# Design review: an antibody Fv against a SelT/SelW/SelH family protein

The target is a SelT/SelW/SelH family protein from Alphaproteobacteria, possibly a single domain of it. Its site consists mainly of two helical stretches and the loops beside them.

Target sequence: MTKVDITFCRPCGYEKRAREAAAALKHALGLDAELHPGGGGIFEVRVNDGIVAKRTRGHFPDAAEIVEIVSQNLH

Starting Fv: VH: QVQLVQSGAEVKKPGASVKVSCKASGYNPNVGPRHWVRQAPGQGLEWMGYINMINGKTSYHQNFKDRVTMTRDTSISTAYMELSRLRSDDTAVYYCARPLIKGKASPFNAIWGQGTTVTVSS VL: DIVMSQSPSSLSASVGDRVTITCKSSQSIYFSPFKANALAWYQQKPGKSPKLLIYWASRRASGVPDRFSGSGSGTDFTLTISSLQPEDFATYYCQQDYDGATFGQGTKLEIK

Here is the predicted structure of the unmutated complex.
């Protein structure tokens, strides 16, 4: 069973992005991502505990990018 | 190259069932929905439903939910659509379709099978 | 269920004409994660599978000539062919992808 987790910095205001990514994953792939509030500027997407996408300085992955990356890492 | 290849034409009698196959090859063949769409002679496209290739969950249009069963076999990247209790007005070309799940076009059906003609006659 | 209504059901036009086909959804199909309306347009020629022309209401699929354009918002959408060519003889369908994948009834384009 594929497990998808999104950890996001709540005080940074990333919850909307996390919820949009989860909705996009559900819509395009049929996957139910678990959302985990955190801090410290984090935004990470994990597939089976491996990080497949994350916010870095200069890049915040959007929902379309997250869907594509997750789709390529479902093994 | 990304393809969907469907099983061959079928002739059935009223009351029978038909099972059409749809094999994917190329990019990411076991990911995303596999849609089924039919087209009766001279008529428009009618969406029947999809099966999610990742988890096997289905979504059926209300008009078909009592008669359609969609399944998949990921070991051969193949989806199946079975329509039971066939009637003459089920005579149609049956298509499968899928998104590529690549870039911004990702949720839309960019790839279509060649179609399978099902004729239901007495 | 989201109902897609197309008009006209058929039309005739000459090569070089500007053609507009409309599609209305029974409810909003705005998909906020992609900030776009979940609407596609397909072209289908006799005996062939449908071909994706336009996605997200206004974006052209790869290899689609720029005479094809899509627009619209809310529940009202249009497909425009700016200068009709002989190869544009086809039936055109809109399709929503917001919930399920239902199609409009189609518009048959005949060239005079």
């Amino acid at each position: 069973m594929t497990k998808v987790d999104i950890t996001f910095c709540r005080p940074c205001g990333y919850e909307k992005r996390a919820r949009e990514a989860a909705a996009a994953l559900k819509h395009a792939l049929g996957l139910d991502a678990e959302l985990h509030p955190g801090g410290g500027g984090i935004f990470e997407v994990r597939v089976n505990d491996g990080i497949v996408a994350k916010r870095t300085r200069g890049h915040f992955p959007d929902a379309a990018e997250i869907v594509e990356i997750v789709s390529q890492n479902l093994h | 190259q990304v393809q969907l290849v469907q099983s061959g034409a079928e002739v059935k009698k009223p009351g029978a069932s038909v099972k059409v196959s749809c094999k994917a090859s190329g990019y990411n063949p076991n990911v995303g929905p596999r849609h089924w769409v039919r087209q009766a002679p001279g008529q428009g496209l009618e969406w029947m439903g999809y099966i999610n290739m990742i988890n096997g969950k289905t979504s059926y249009h209300q008009n078909f939910k009592d008669r359609v069963t969609m399944t998949r076999d990921t070991s051969i990247s193949t989806a199946y659509m079975e329509l039971s209790r066939l009637r003459s007005d089920d005579t149609a070309v049956y298509y499968c379709a899928r998104p590529l799940i690549k870039g911004k076009a990702s949720p839309f059906n960019a790839i279509w099978g060649q179609g399978t003609t099902v004729t239901v006659s007495s | 269920d989201i109902v897609m209504s197309q008009s006209p059901s058929s039309l005739s036009a000459s090569v070089g004409d500007r053609v507009t086909i409309t599609c209305k959804s029974s409810q909003s199909i705005y998909f906020s994660p992609f900030k776009a309306n979940a609407l596609a347009w397909y072209q289908q020629k006799p005996g062939k599978s449908p071909k994706l022309l336009i996605y997200w209401a206004s974006r052209r699929a790869s290899g689609v000539p720029d005479r094809f354009s899509g627009s619209g918002s809310g529940t009202d959408f249009t497909l425009t062919i700016s200068s009709l060519q002989p190869e544009d003889f086809a039936t055109y369908y809109c399709q929503q992808d917001y919930d399920g994948a239902t199609f409009g009834q189609g518009t048959k384009l005949e060239i005079k």

Numbering is sequential along each chain, and binder residues are marked heavy or light. All structures and binding effects here are computed, and none is measured. Each candidate is compared with the parent sequence, the best design so far, and a substitution carries forward only where stated.

## 1. Light P33->N

Light P33 in CDR-L1 rests against target E20 and A24. With asparagine, predicted affinity is flagged as down.

The new residue touches target A23 instead. Some contacts form elsewhere, but light F31 leaves target A24 and heavy N55 loses its hydrogen bond to target G30. Proline's rigidity may keep this loop seated on the helix.

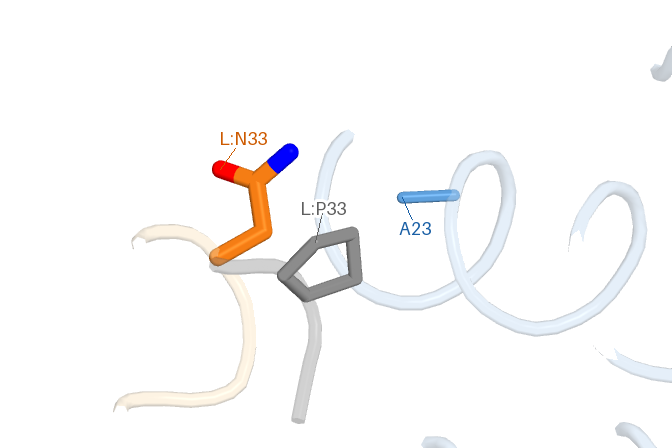
Light P33->N beside target A23, with the old binder overlaid on the new pose, the old side chain gray, the new one orange and the target's residues blue. In every panel, a dashed line is a polar contact in that particular model; a bond that most other predictions lack is treated as absent in the text.

## 2. Heavy I54->Q

Heavy I54 in CDR-H2 lies against target L29, L31 and L74. Relative to the parent sequence, glutamine makes the Fv a poorer predicted binder.

Glutamine hydrogen-bonds to target T2 but keeps only L31 of the three leucines. The polar bond probably does not repay the lost hydrophobic contact.

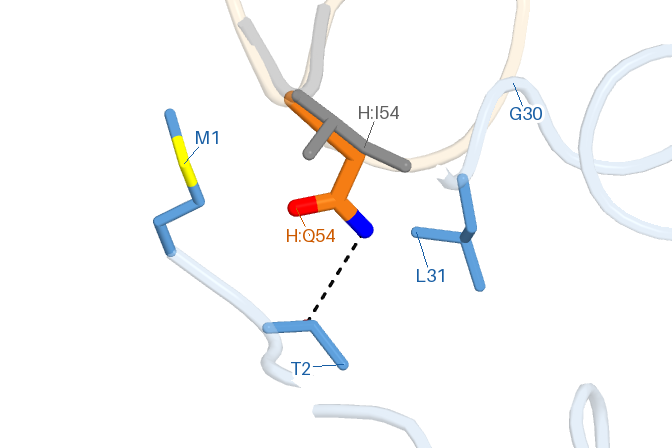
Heavy I54->Q, overlaid near target M1, T2, G30 and L31.

## 3. Heavy K102->Y

Heavy K102 in CDR-H3 only grazes target E68. Modelled binding after the substitution is worse than that of the parent sequence.

Tyrosine reaches target L29 and S71, but heavy Y27 and G103 lose their hydrogen bonds to target Q72 and E68, and heavy I54 leaves target L74. Fitting the ring in appears to disturb its neighbours.

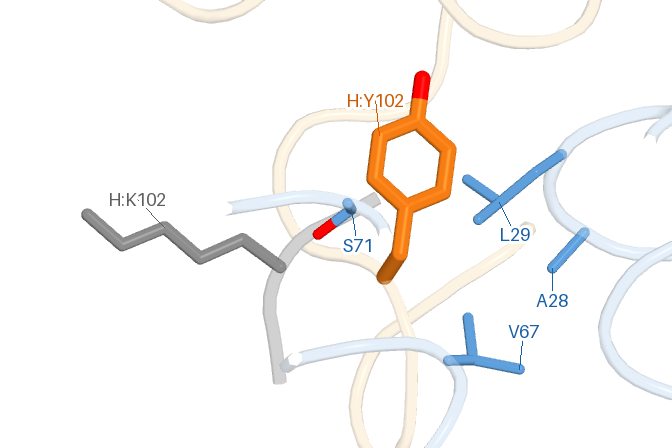
Heavy K102->Y, overlaid near target A28, L29, V67 and S71.

## 4. Heavy I101->F

Heavy I101 in CDR-H3 contacts target L29 and S71. With phenylalanine, predicted affinity is flagged as up, and the substitution carries forward.

The ring keeps both contacts and adds target A28 and V67. It likely fills the largely nonpolar space between the two helices more completely.

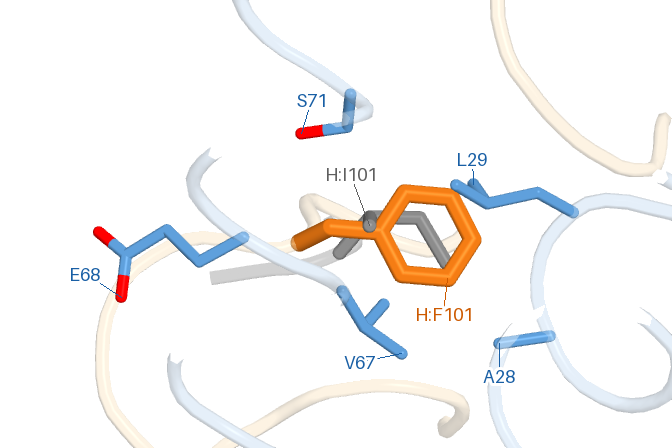
Heavy I101->F with target A28, L29, V67, E68 and S71.

## 5. Heavy F101->M

Heavy F101 now spans target A28, L29, V67 and S71. Against this parent sequence, methionine gives a weaker predicted binder.

Methionine still lies against target A28 and L29, and its backbone hydrogen-bonds to S71, but it loses V67. A flexible chain may bridge the helices less well in this background.

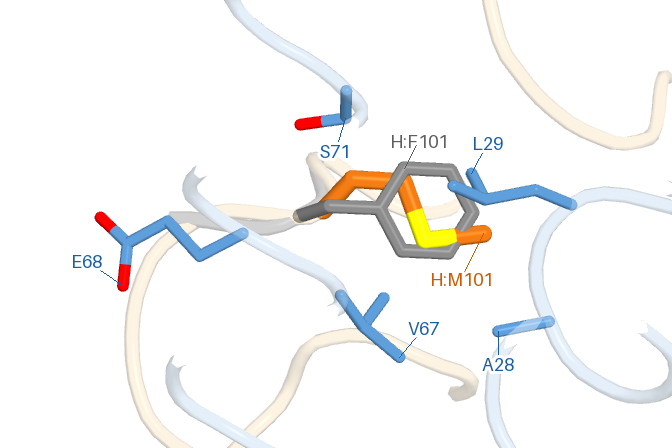
Heavy F101->M with target A28, L29, V67, E68 and S71.

## 6. Heavy N52->F

Heavy N52 in CDR-H2 hydrogen-bonds to the backbone of target L29. Computed binding with phenylalanine is better than that of the parent sequence, and the substitution is kept.

The ring covers target A28, L29 and G30, where the helix ends. Heavy K57 gains a salt bridge to target D32, while heavy I54 loses all three leucine contacts. The new packing and charge pair plausibly outweigh those losses.

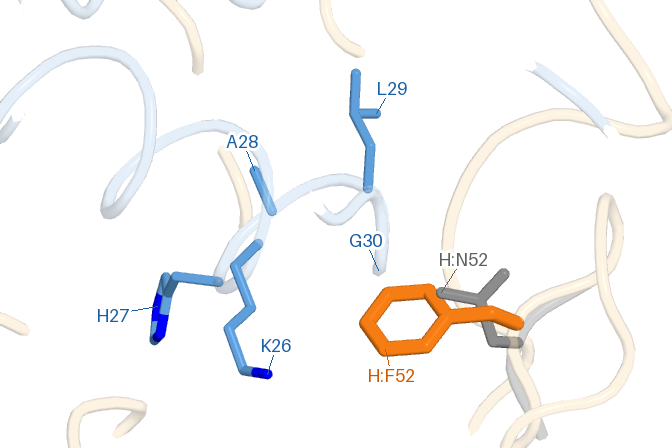
Heavy N52->F with target K26 through G30.

## 7. Heavy K102->Y

With both new phenylalanines present, heavy K102 still only brushes target E68. With tyrosine, predicted affinity is flagged as flat.

This time the ring just skims target E68 and Q72, and no neighbouring contact is lost. Its cost seems to depend on the surrounding residues.

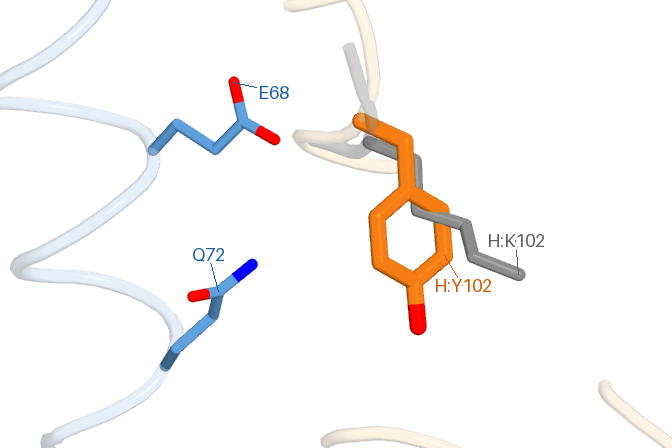
Heavy K102->Y with target E68 and Q72.

## 8. Heavy N109->G

Heavy N109 in CDR-H3 has no consistent contact with the target. Relative to the parent sequence, glycine yields an equivalent predicted binder.

Glycine makes no lasting contact either, which suggests that this side chain contributes little to the interface.

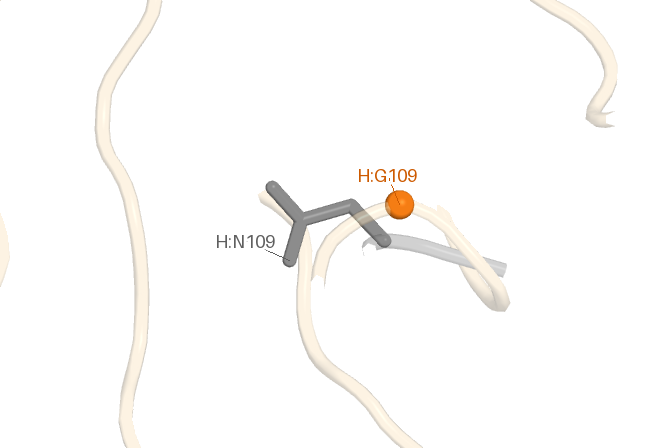
Heavy N109->G, with no target residue near enough to draw.

## 9. Heavy F101->M

Heavy F101, now accompanied by heavy F52, contacts target A28, L29, V67 and S71. Expected binding with methionine is on par with that of the parent sequence.

Methionine again loses target V67, but here packs against the other three. Heavy F52 also covers target A28 and L29, and may make a ring at heavy 101 less important.

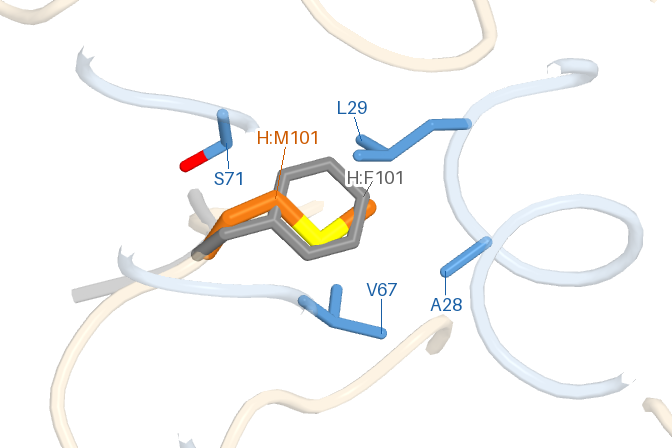
Heavy F101->M with target A28, L29, V67 and S71.

## 10. Light D97->L

Light D97 in CDR-L3 hydrogen-bonds through its backbone to target H27. Predicted affinity reads flat with leucine.

The same bond persists. Because the main chain makes it, the side chain's charge probably matters little.

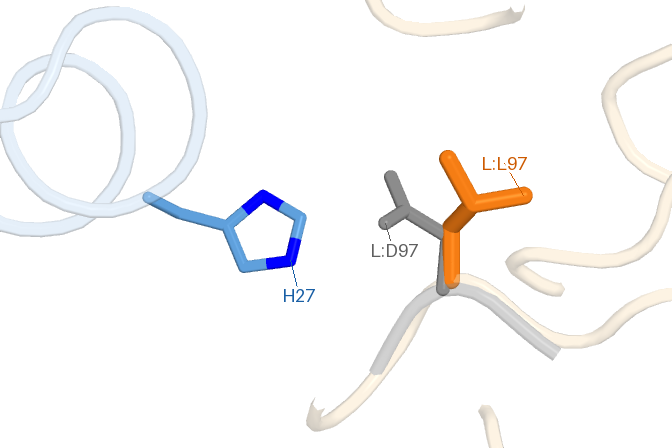
Light D97->L with target H27.

## 11. Heavy K102->H

Heavy K102 makes only marginal contact with target E68. Compared with the parent sequence, histidine is predicted to give an equivalent binder.

Histidine touches that glutamate just as lightly, suggesting that lysine supplies no important charge pairing.

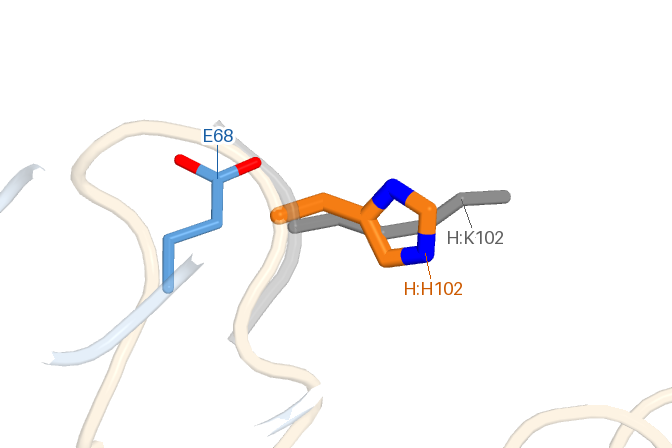
Heavy K102->H with target E68.

## 12. Light A38->L

Light A38 in CDR-L1 makes no stable target contact. Modelled binding with leucine is better than that of the parent sequence, and the substitution carries forward.

Leucine reaches target H27, which light F31 and D97 already engage. The longer nonpolar side chain likely closes a gap beside the histidine ring.

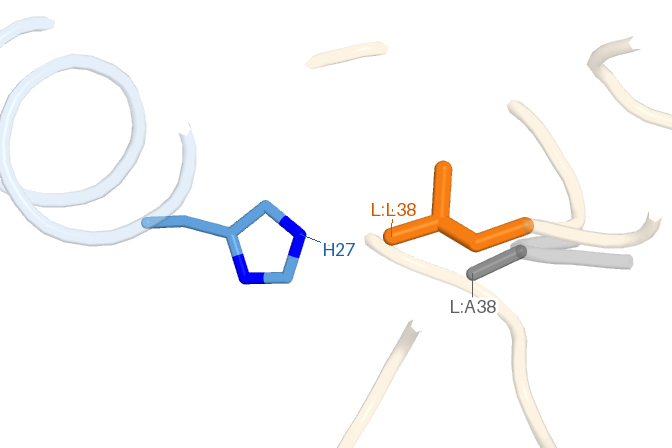
Light A38->L with target H27.

## 13. Light P33->Y

In this parent sequence, light P33 sits against target E20. With tyrosine, predicted affinity is flagged as sharply down.

Tyrosine keeps target E20 and adds A23, but light F31 loses target A24, as it does with asparagine here. The contacts alone do not explain so large a drop; a change in loop shape without proline might.

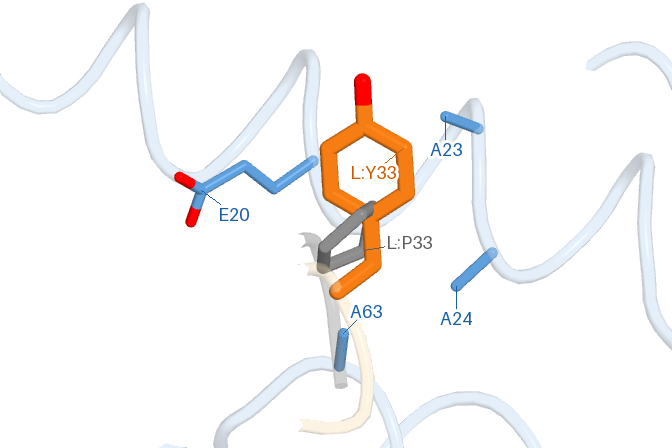
Light P33->Y with target E20, A23, A24 and A63.

## 14. Heavy K104->N

Heavy K104 in CDR-H3 forms a salt bridge with target D62 in the starting Fv, but now only grazes target E68. Relative to the parent sequence, asparagine makes a comparable predicted binder.

The new residue's backbone hydrogen-bonds to target E68, with no evident net benefit. The positive charge appears dispensable in this background.

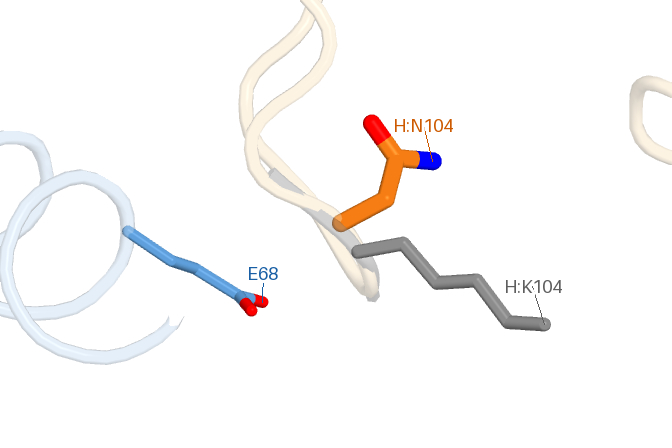
Heavy K104->N with target E68.

## 15. Heavy F101->Y

Heavy F101 lies across target A28, L29, V67 and S71. Computed binding with tyrosine is about level with that of the parent sequence.

All four contacts remain, and a hydrogen bond forms to the backbone of target A28. That bond may only offset the cost of removing water from the hydroxyl.

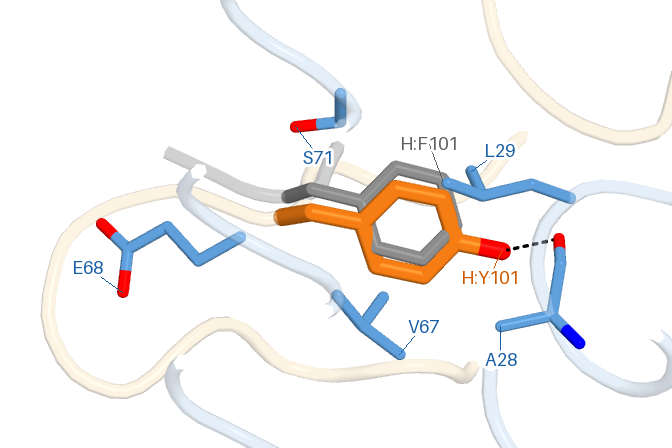
Heavy F101->Y with target A28, L29, V67, E68 and S71.

## The resulting design and what the predictions favor

The best design is candidate 12, which carries heavy I101->F + heavy N52->F + light A38->L. It is predicted to bind far better than the starting Fv, and its interface is modelled with confidence.

Final Fv: VH: QVQLVQSGAEVKKPGASVKVSCKASGYNPNVGPRHWVRQAPGQGLEWMGYIFMINGKTSYHQNFKDRVTMTRDTSISTAYMELSRLRSDDTAVYYCARPLFKGKASPFNAIWGQGTTVTVSS VL: DIVMSQSPSSLSASVGDRVTITCKSSQSIYFSPFKANLLAWYQQKPGKSPKLLIYWASRRASGVPDRFSGSGSGTDFTLTISSLQPEDFATYYCQQDYDGATFGQGTKLEIK

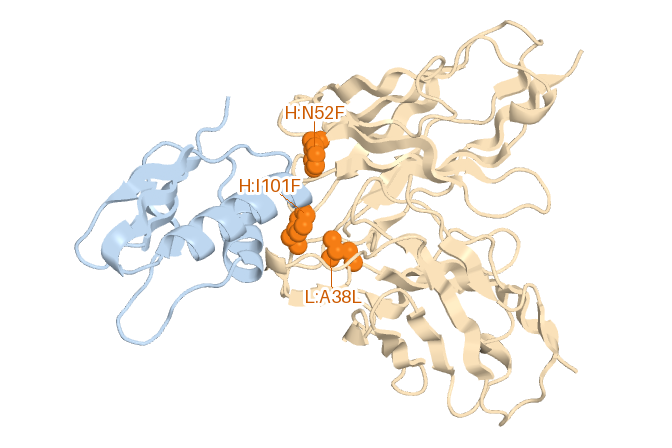
The whole final complex, with the target pale blue, the binder pale orange and the side chains that differ from the start as orange spheres.

The predictions favor nonpolar bulk around target H27 through G30: phenylalanine at heavy 52 over the helix end, leucine at light 38 beside the histidine, and phenylalanine or tyrosine at heavy 101 reaching across to target V67. Methionine at heavy 101 keeps pace only once heavy F52 is present.

In the model, light F31, F34 and W56 extend the packing over the helices, heavy Y27, N28, N55 and G103 supply hydrogen bonds, and heavy K57 pairs with target D32, though no candidate tests these positions. Heavy 104, heavy 109 and light 97 tolerate the substitutions tried without gain, as does heavy 102 in the later background.

The predictions favor keeping proline at light 33, where asparagine and especially tyrosine are costly. They also argue against glutamine at heavy 54 while that position lies against the target's leucines, and against added bulk at heavy 102 where it disrupts neighbouring hydrogen bonds.